The target was NAD(P)H-quinone oxidoreductase subunit I, annotated as chloroplastic, from Methanosarcinales; the sequence used may represent a single domain. The site was a largely helical surface where nonpolar side chains lay among polar and acidic ones.

Target sequence: MANQMSFKKVKVSEECVGCGVCETVCPVNNLLEDGAEFDPDRAKLAIKVTNGEAAVDEEVCLTCGTCTFNCPSGAVYAEYEPRAS

Starting design, a 72-residue minibinder: SNADMLKRVIRNFGRRLRALVYRNGGRKADAIAREVDDDVERAADALTDEQDLMEVGFIMTAINRKAQRRLA

Predicted complex (target, then binder):
Amino acid sequence: MANQMSFKKVKVSEECVGCGVCETVCPVNNLLEDGAEFDPDRAKLAIKVTNGEAAVDEEVCLTCGTCTFNCPSGAVYAEYEPRAS
Amino acid sequence: SNADMLKRVIRNFGRRLRALVYRNGGRKADAIAREVDDDVERAADALTDEQDLMEVGFIMTAINRKAQRRLA
């Protein structure tokens, strides 16, 4: 079922050093860059580094895994979870 | 078109990666940034309507890893 990656969720561990690679490579972030005024409070980013730590917005993230492939410390990783109701 | 959307994604990636390169690259930054620009434009020119964001993700991963190796 290609349209449901039924399960994969991107998580961030305490090993994150805030380097910014994840937000740089995220295809969703790069798709949205031109569509929003750059108001930090209103930006629709799938993953964003704040105060030295990456955070994932699960409502925006498409769970493609690109950030996990690029995170140098391994802090950004994928975890499978059952579908939410 | 789908290709136009994917080109926008990879070019926005290029701008973000260049900013990281200048932040971290010191004297090497200009050379690495030119390589990023070249790689990004080559990839953008090759994109078609039949590809998707996952394929662009793999392309961006390859470009990022090359740049990171140069920064190391």

All structures and effects on binding described here were computed, and none was measured.

The binder initially met the target with helices 1 and 3. On helix 1, Val9 lay against target Asn30 and Leu31, Phe13 covered Thr24 and Val25, and Asn12 and Arg16 made polar contacts around Asn30 and Glu33. On helix 3, Met60 touched target Pro27, while Thr61 and Asn64 hydrogen-bonded to Asn70. Each trial was built on and compared with the best design so far, called the reference.

Trial 1 combined V9M, N12S and N64E, and ranked far lower than the starting design. No reliable binding pose emerged. The original side chains had gripped target Asn30 and Leu31 on one side and Val25 and Asn70 on the other, so disturbing both helices at once may have been too much.

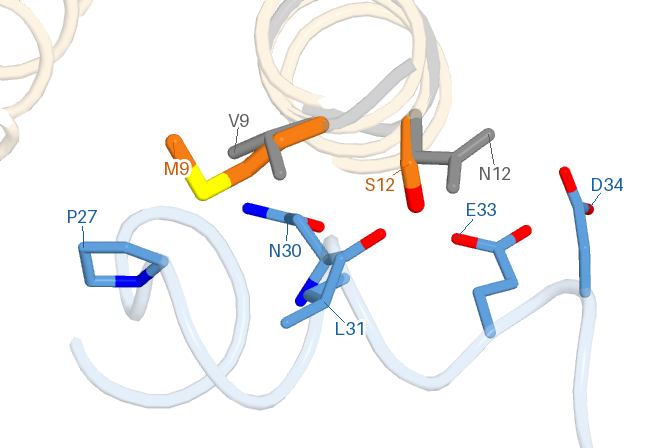
V9M and N12S overlaid on the earlier pose near target Asn30 and Leu31, with old side chains gray, new ones orange and target residues blue. In every panel, a dashed line is a polar contact in that particular model; the text counts only contacts that most of the models share.

Trial 2, with M54T and M60F, came out about level in the prediction. Binder position 54 made no lasting contact either way. Phe60 kept the contact with target Pro27 and extended to Val25 and Asn30, yet the wider coverage brought no evident gain. The reference stayed unchanged.

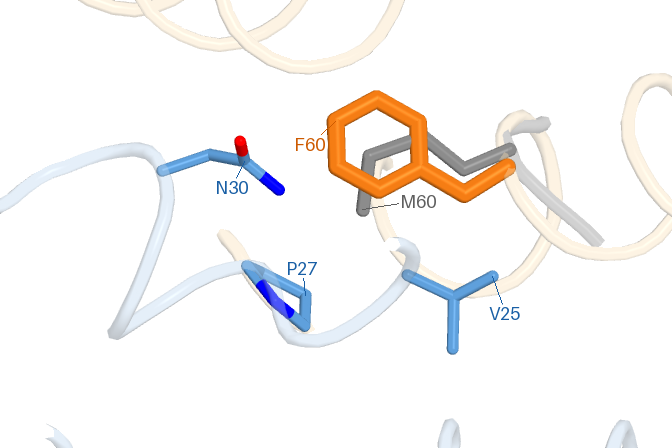
M60F beside target Val25, Pro27 and Asn30.

In trial 3, L17K, G57S and F58M together ranked higher. Binder Gly57 had only grazed the target, whereas Ser57 rested on Thr66 and hydrogen-bonded to it, as a small hydroxyl side chain can at close quarters. Lys17 lay against target Thr24 more fully than leucine had, and Met58 gave up a faint contact with Phe69. The new hydrogen bond was a plausible contributor, though it was not tested alone. All three substitutions were carried forward.

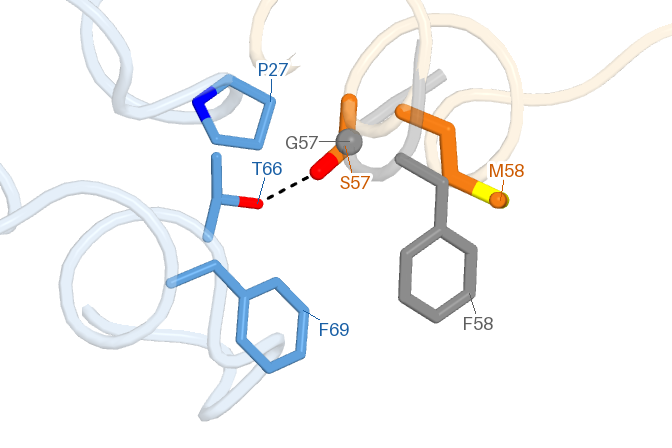
G57S and F58M near target Pro27, Thr66 and Phe69.

Trial 4 introduced V9A, V56L and M60L, and came out ahead in the prediction. Binder Val56 had made no stable contact, but the longer leucine reached target Pro27 and Leu31, both good partners for an aliphatic side chain. Ala9 retained valine's contacts with Asn30 and Leu31, and Leu60 added Val25 to Pro27. The backbone of binder Phe13 also gained a hydrogen bond to Asn30, and Leu53 met Leu62. Shrinking position 9 while lengthening 56 may have let the helices seat better. This became the reference.

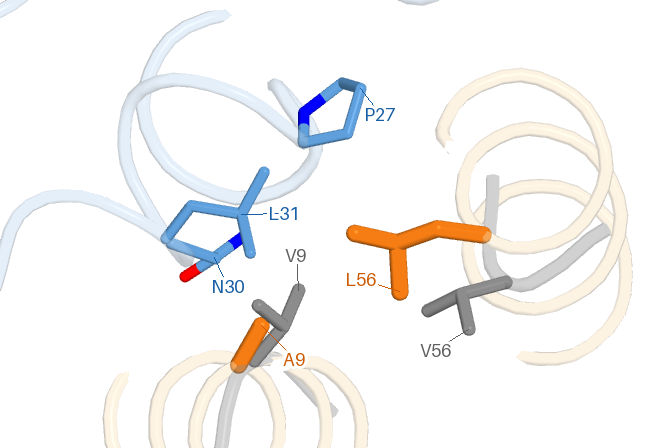
V9A and V56L around target Pro27, Asn30 and Leu31.

The pair R16V and R65Y, in trial 5, was expected to hurt binding. Binder Arg16 made only glancing contacts in this reference, and valine settled against target Thr24. Tyr65, however, lost arginine's hydrogen bond to the Phe69 backbone, and binder Asn12 shifted its hold on Asn30. Removing two positive charges opposite an acidic target may also have mattered.

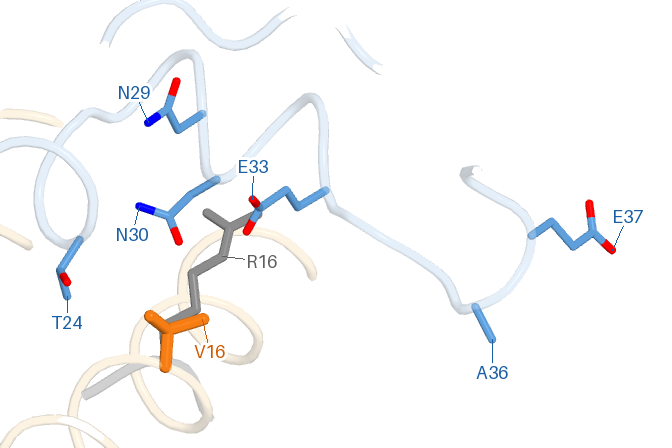
R16V near target Thr24, Asn29, Asn30 and Glu33.

Trial 6 made A9T, S57L and T61Q, and fell far behind in the prediction, with no trustworthy pose. Leucine could not replace the hydrogen bond from binder Ser57 to target Thr66, and glutamine may have been too long to reproduce that from Thr61 to Asn70. Threonine also added bulk beside target Leu31.

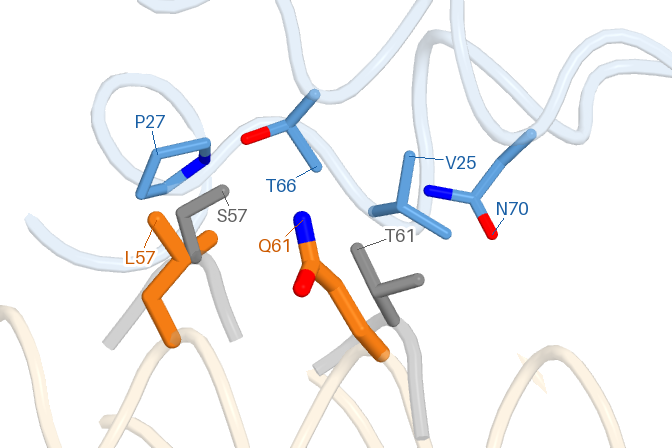
S57L and T61Q near target Pro27, Thr66 and Asn70.

With R15F, L53S and L56Y, trial 7 ranked much lower. Binder position 15 had no regular partner before or after. Ser53 lost leucine's contacts with target Pro27 and Leu62, while Tyr56 merely brushed Pro27 and Asn30 and left Leu31. Binder Leu60 also came off Pro27, suggesting that the nonpolar cluster around this proline had loosened.

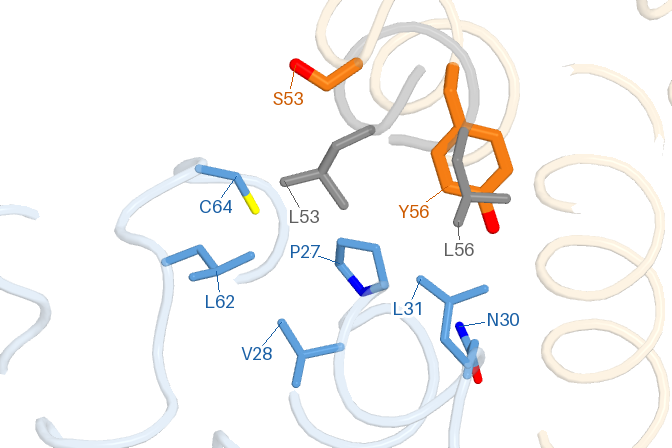
L53S and L56Y near target Pro27, Leu31 and Leu62.

Trial 8 brought together A9M, L53G and L56A, and came out behind in the prediction. Binder Met9 stretched to target Pro27, but the shortened residues at 53 and 56 no longer held the target. The Phe13 backbone bond to Asn30 and the Leu60 contact with Pro27 also disappeared. Extra bulk from helix 1 apparently could not replace the leucines of helix 3.

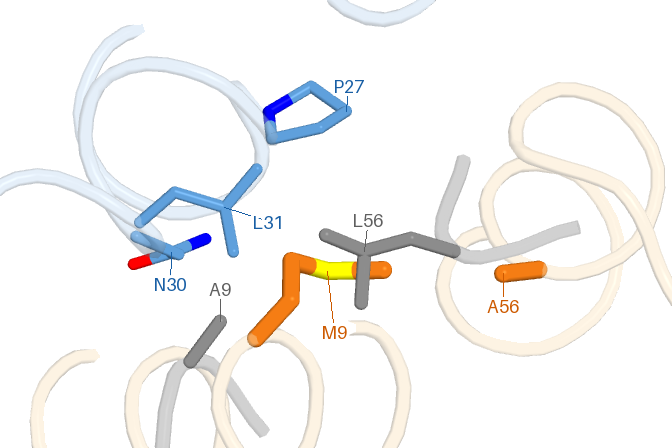
A9M and L56A around target Pro27, Asn30 and Leu31.

F13A, L20V and Q68M ranked lower in trial 9. Binder Ala13 kept the backbone hydrogen bond to target Asn30 but lost the ring's coverage of Thr24 and Val25. Val20 withdrew from target Val21, which Met68 now contacted. The loss of the aromatic ring was a likely cost, although the other changes prevented a firm assignment.

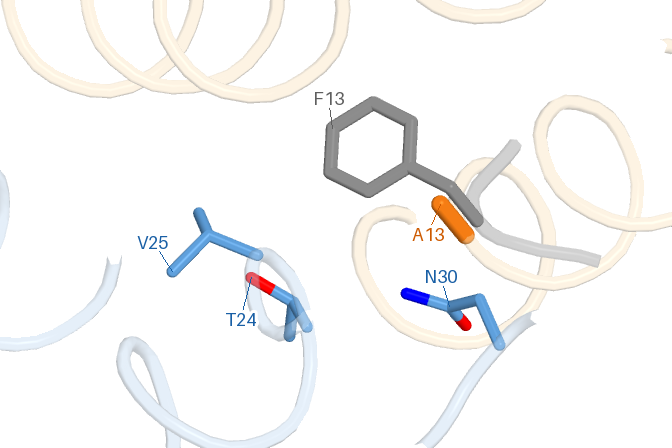
F13A beside target Thr24, Val25 and Asn30.

In trial 10, A9L with L20Y was expected to weaken binding. Binder Tyr20 touched target Val21 just as leucine had. Leu9 gained Pro27, but binder Leu56 lost both Pro27 and Leu31, and Leu60 lost Val25. This suggested that positions 9 and 56 competed for space, so that a contact gained by one could cost the other.

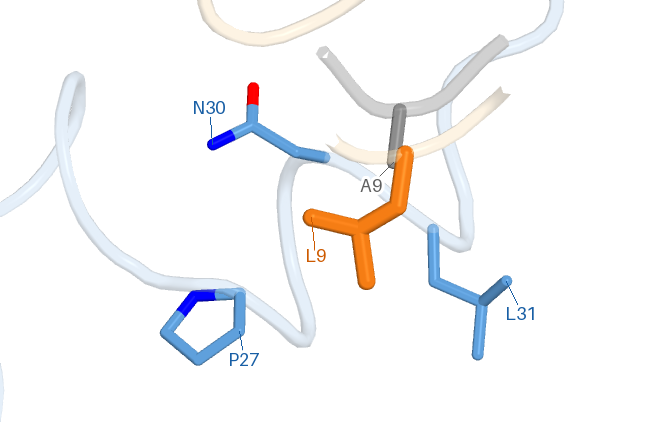
A9L beside target Pro27, Asn30 and Leu31.

Trial 11 paired N12D with K17S and ranked below the reference. Binder Asn12 had hydrogen-bonded to the backbone of target Asn30. Aspartate, which lacks the amide's donor group and brought negative charge near Glu33, made only fleeting contact. Ser17 was also too short to keep lysine's hold on Thr24.

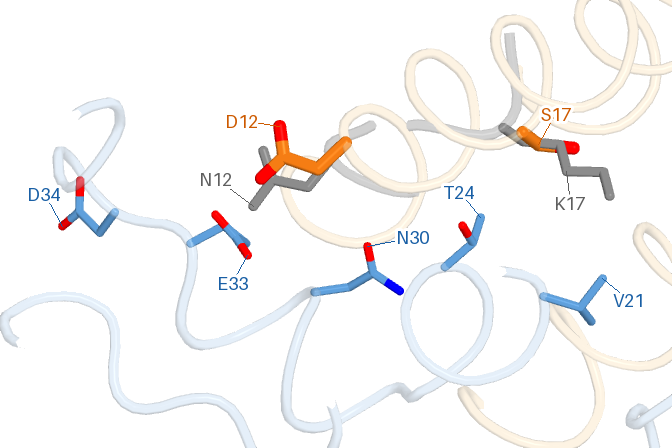
N12D and K17S near target Thr24, Asn30 and Glu33.

L60I and A62R came out ahead in the prediction in trial 12. Binder Ile60 touched target Val25 and Pro27 just as leucine had, and position 62 had no consistent contact in either form. The contacts therefore did not explain the gain; a subtly better fit or the added positive charge were possibilities. Both substitutions entered the reference.

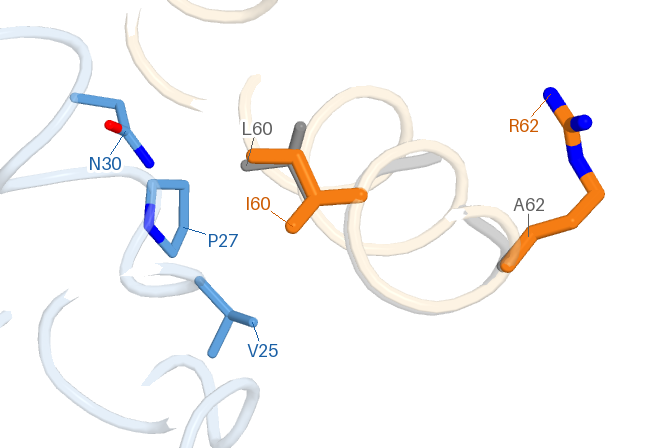
L60I and A62R, with target Val25, Pro27 and Asn30.

Trial 13 tested R15Y, L56D and N64R, which ranked far lower and gave no dependable pose. In the updated reference, binder Arg15 formed a salt bridge with target Glu33, which tyrosine could not supply. Aspartate put a charge where Leu56 had met Pro27 and Leu31, and arginine replaced the compact Asn64 at Val25 and Asn70. Any of these could have contributed.

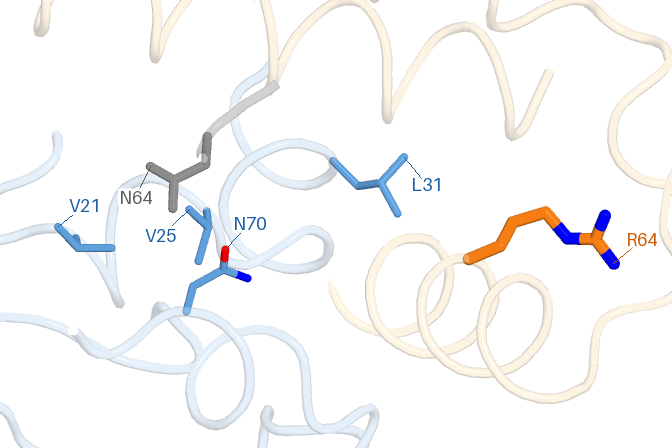
N64R overlaid on the earlier pose near target Val21, Val25 and Asn70.

A9I, N12R and L20Y, in trial 14, were expected to hurt considerably. Binder Arg12 still touched target Asn30 but lost asparagine's hydrogen bonds to the Asn30 and Glu33 backbones. Ile9 traded Asn30 for Pro27 while binder Leu56 lost Pro27, again consistent with crowding. Tyr20 stayed on Val21, but the Phe13 backbone bond and Arg15 salt bridge were gone.

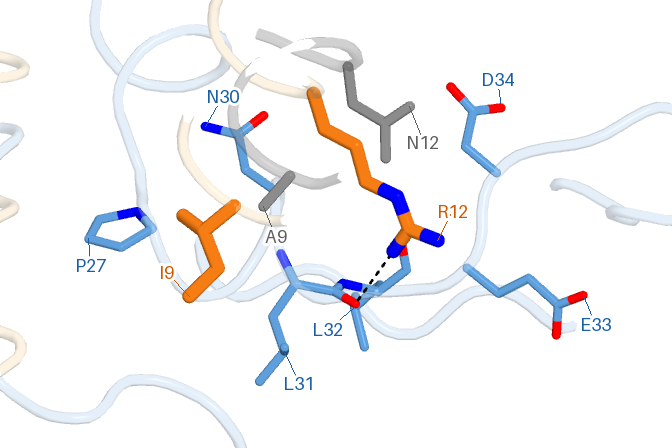
A9I and N12R near target Pro27, Asn30, Leu31 and Glu33.

Trial 15 combined L6M, F13Y and L56N, and finished far behind in the prediction. Binder Met6 made fuller contact with target Leu31, and Tyr13 preserved phenylalanine's contacts. The polar Asn56, however, left Leu31 and scarcely reached Pro27, which binder Ile60 also lost. The Arg15 salt bridge disappeared too. Position 56 was the likeliest culprit, though a cost from the tyrosine hydroxyl could not be excluded.

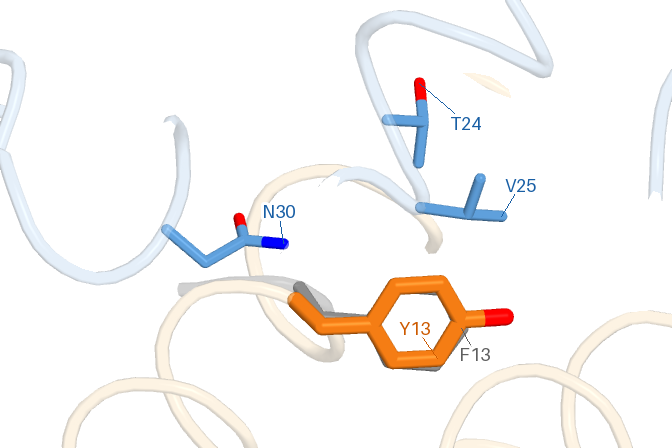
F13Y beside target Thr24, Val25 and Asn30.

In trial 16, A9R, R16I and K17R ranked much lower, and no credible pose was found. Binder Arg16 had by now bonded to the target Glu23 backbone and paired with Glu33, neither of which isoleucine could do. Arg17 kept the charge of the lysine at Thr24, but Arg9 placed a large charged group in the apparently tight space beside Leu31.

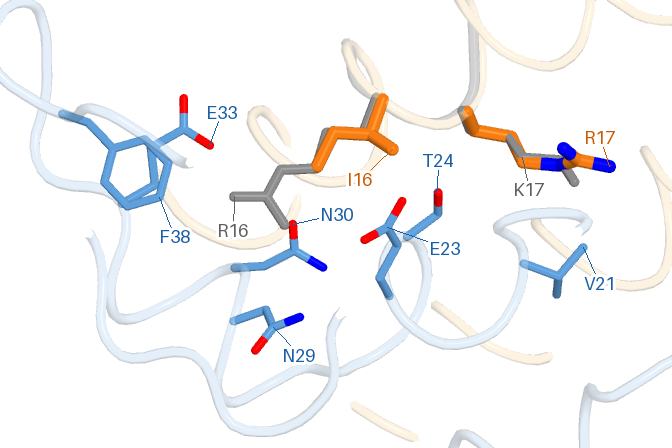
R16I and K17R overlaid on the earlier pose near target Glu23, Thr24 and Glu33.

Trial 17 joined F13E to L56Y and was expected to hurt greatly. Binder Glu13 hardly engaged target Thr24 and Val25. Tyr56 touched Pro27 and hydrogen-bonded to Asn30 and the Val25 backbone, but it left Leu31, while binder Ile60 lost Pro27 and Lys17 lost Thr24. The new hydrogen bonds apparently did not repay the lost nonpolar packing.

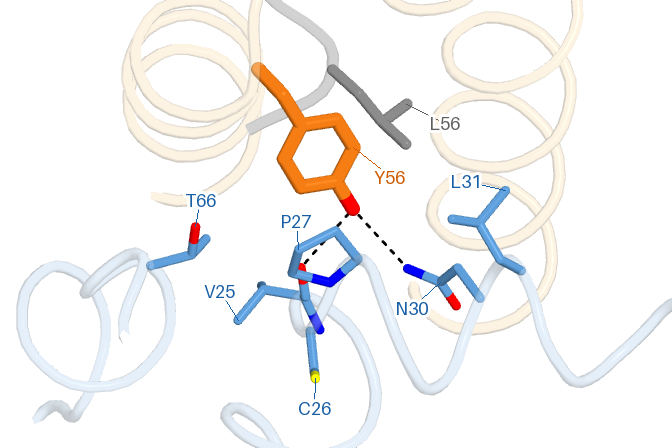
L56Y near target Val25, Pro27, Asn30 and Leu31.

The best design overall came from trial 12. It carried V9A, L17K, V56L, G57S, F58M, M60I and A62R, ranked far higher than the start, and had a confidently predicted interface.

Final sequence: SNADMLKRAIRNFGRRKRALVYRNGGRKADAIAREVDDDVERAADALTDEQDLMELSMIITRINRKAQRRLA

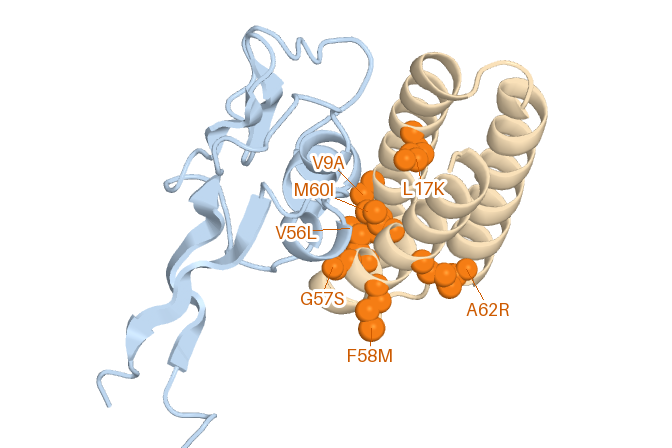
The final complex, with the target pale blue, the binder pale orange and side chains that differ from the start as orange spheres.

For this target, the predictions favored nonpolar coverage of Val25, Pro27 and Leu31, supplied by binder Phe13, Leu53, Leu56 and Ile60, with a small alanine at position 9 and Leu20 on target Val21. Around that core they favored compact hydrogen-bonding side chains: binder Asn12 at the Asn30 and Glu33 backbones, Ser57 at Thr66, and Thr61 and Asn64 at Asn70. Long basic residues suited the edges, with binder Arg15 and Arg16 at Glu33, Lys17 along Thr24, and Arg65 at the Phe69 backbone.

Since substitutions always came in groups, these individual preferences remained inferences. Taken together, the predictions argued against enlarging binder position 9, replacing Leu56 with a small, polar or aromatic residue, shortening Leu53, removing the ring at 13, or placing acidic residues at 12 or 13.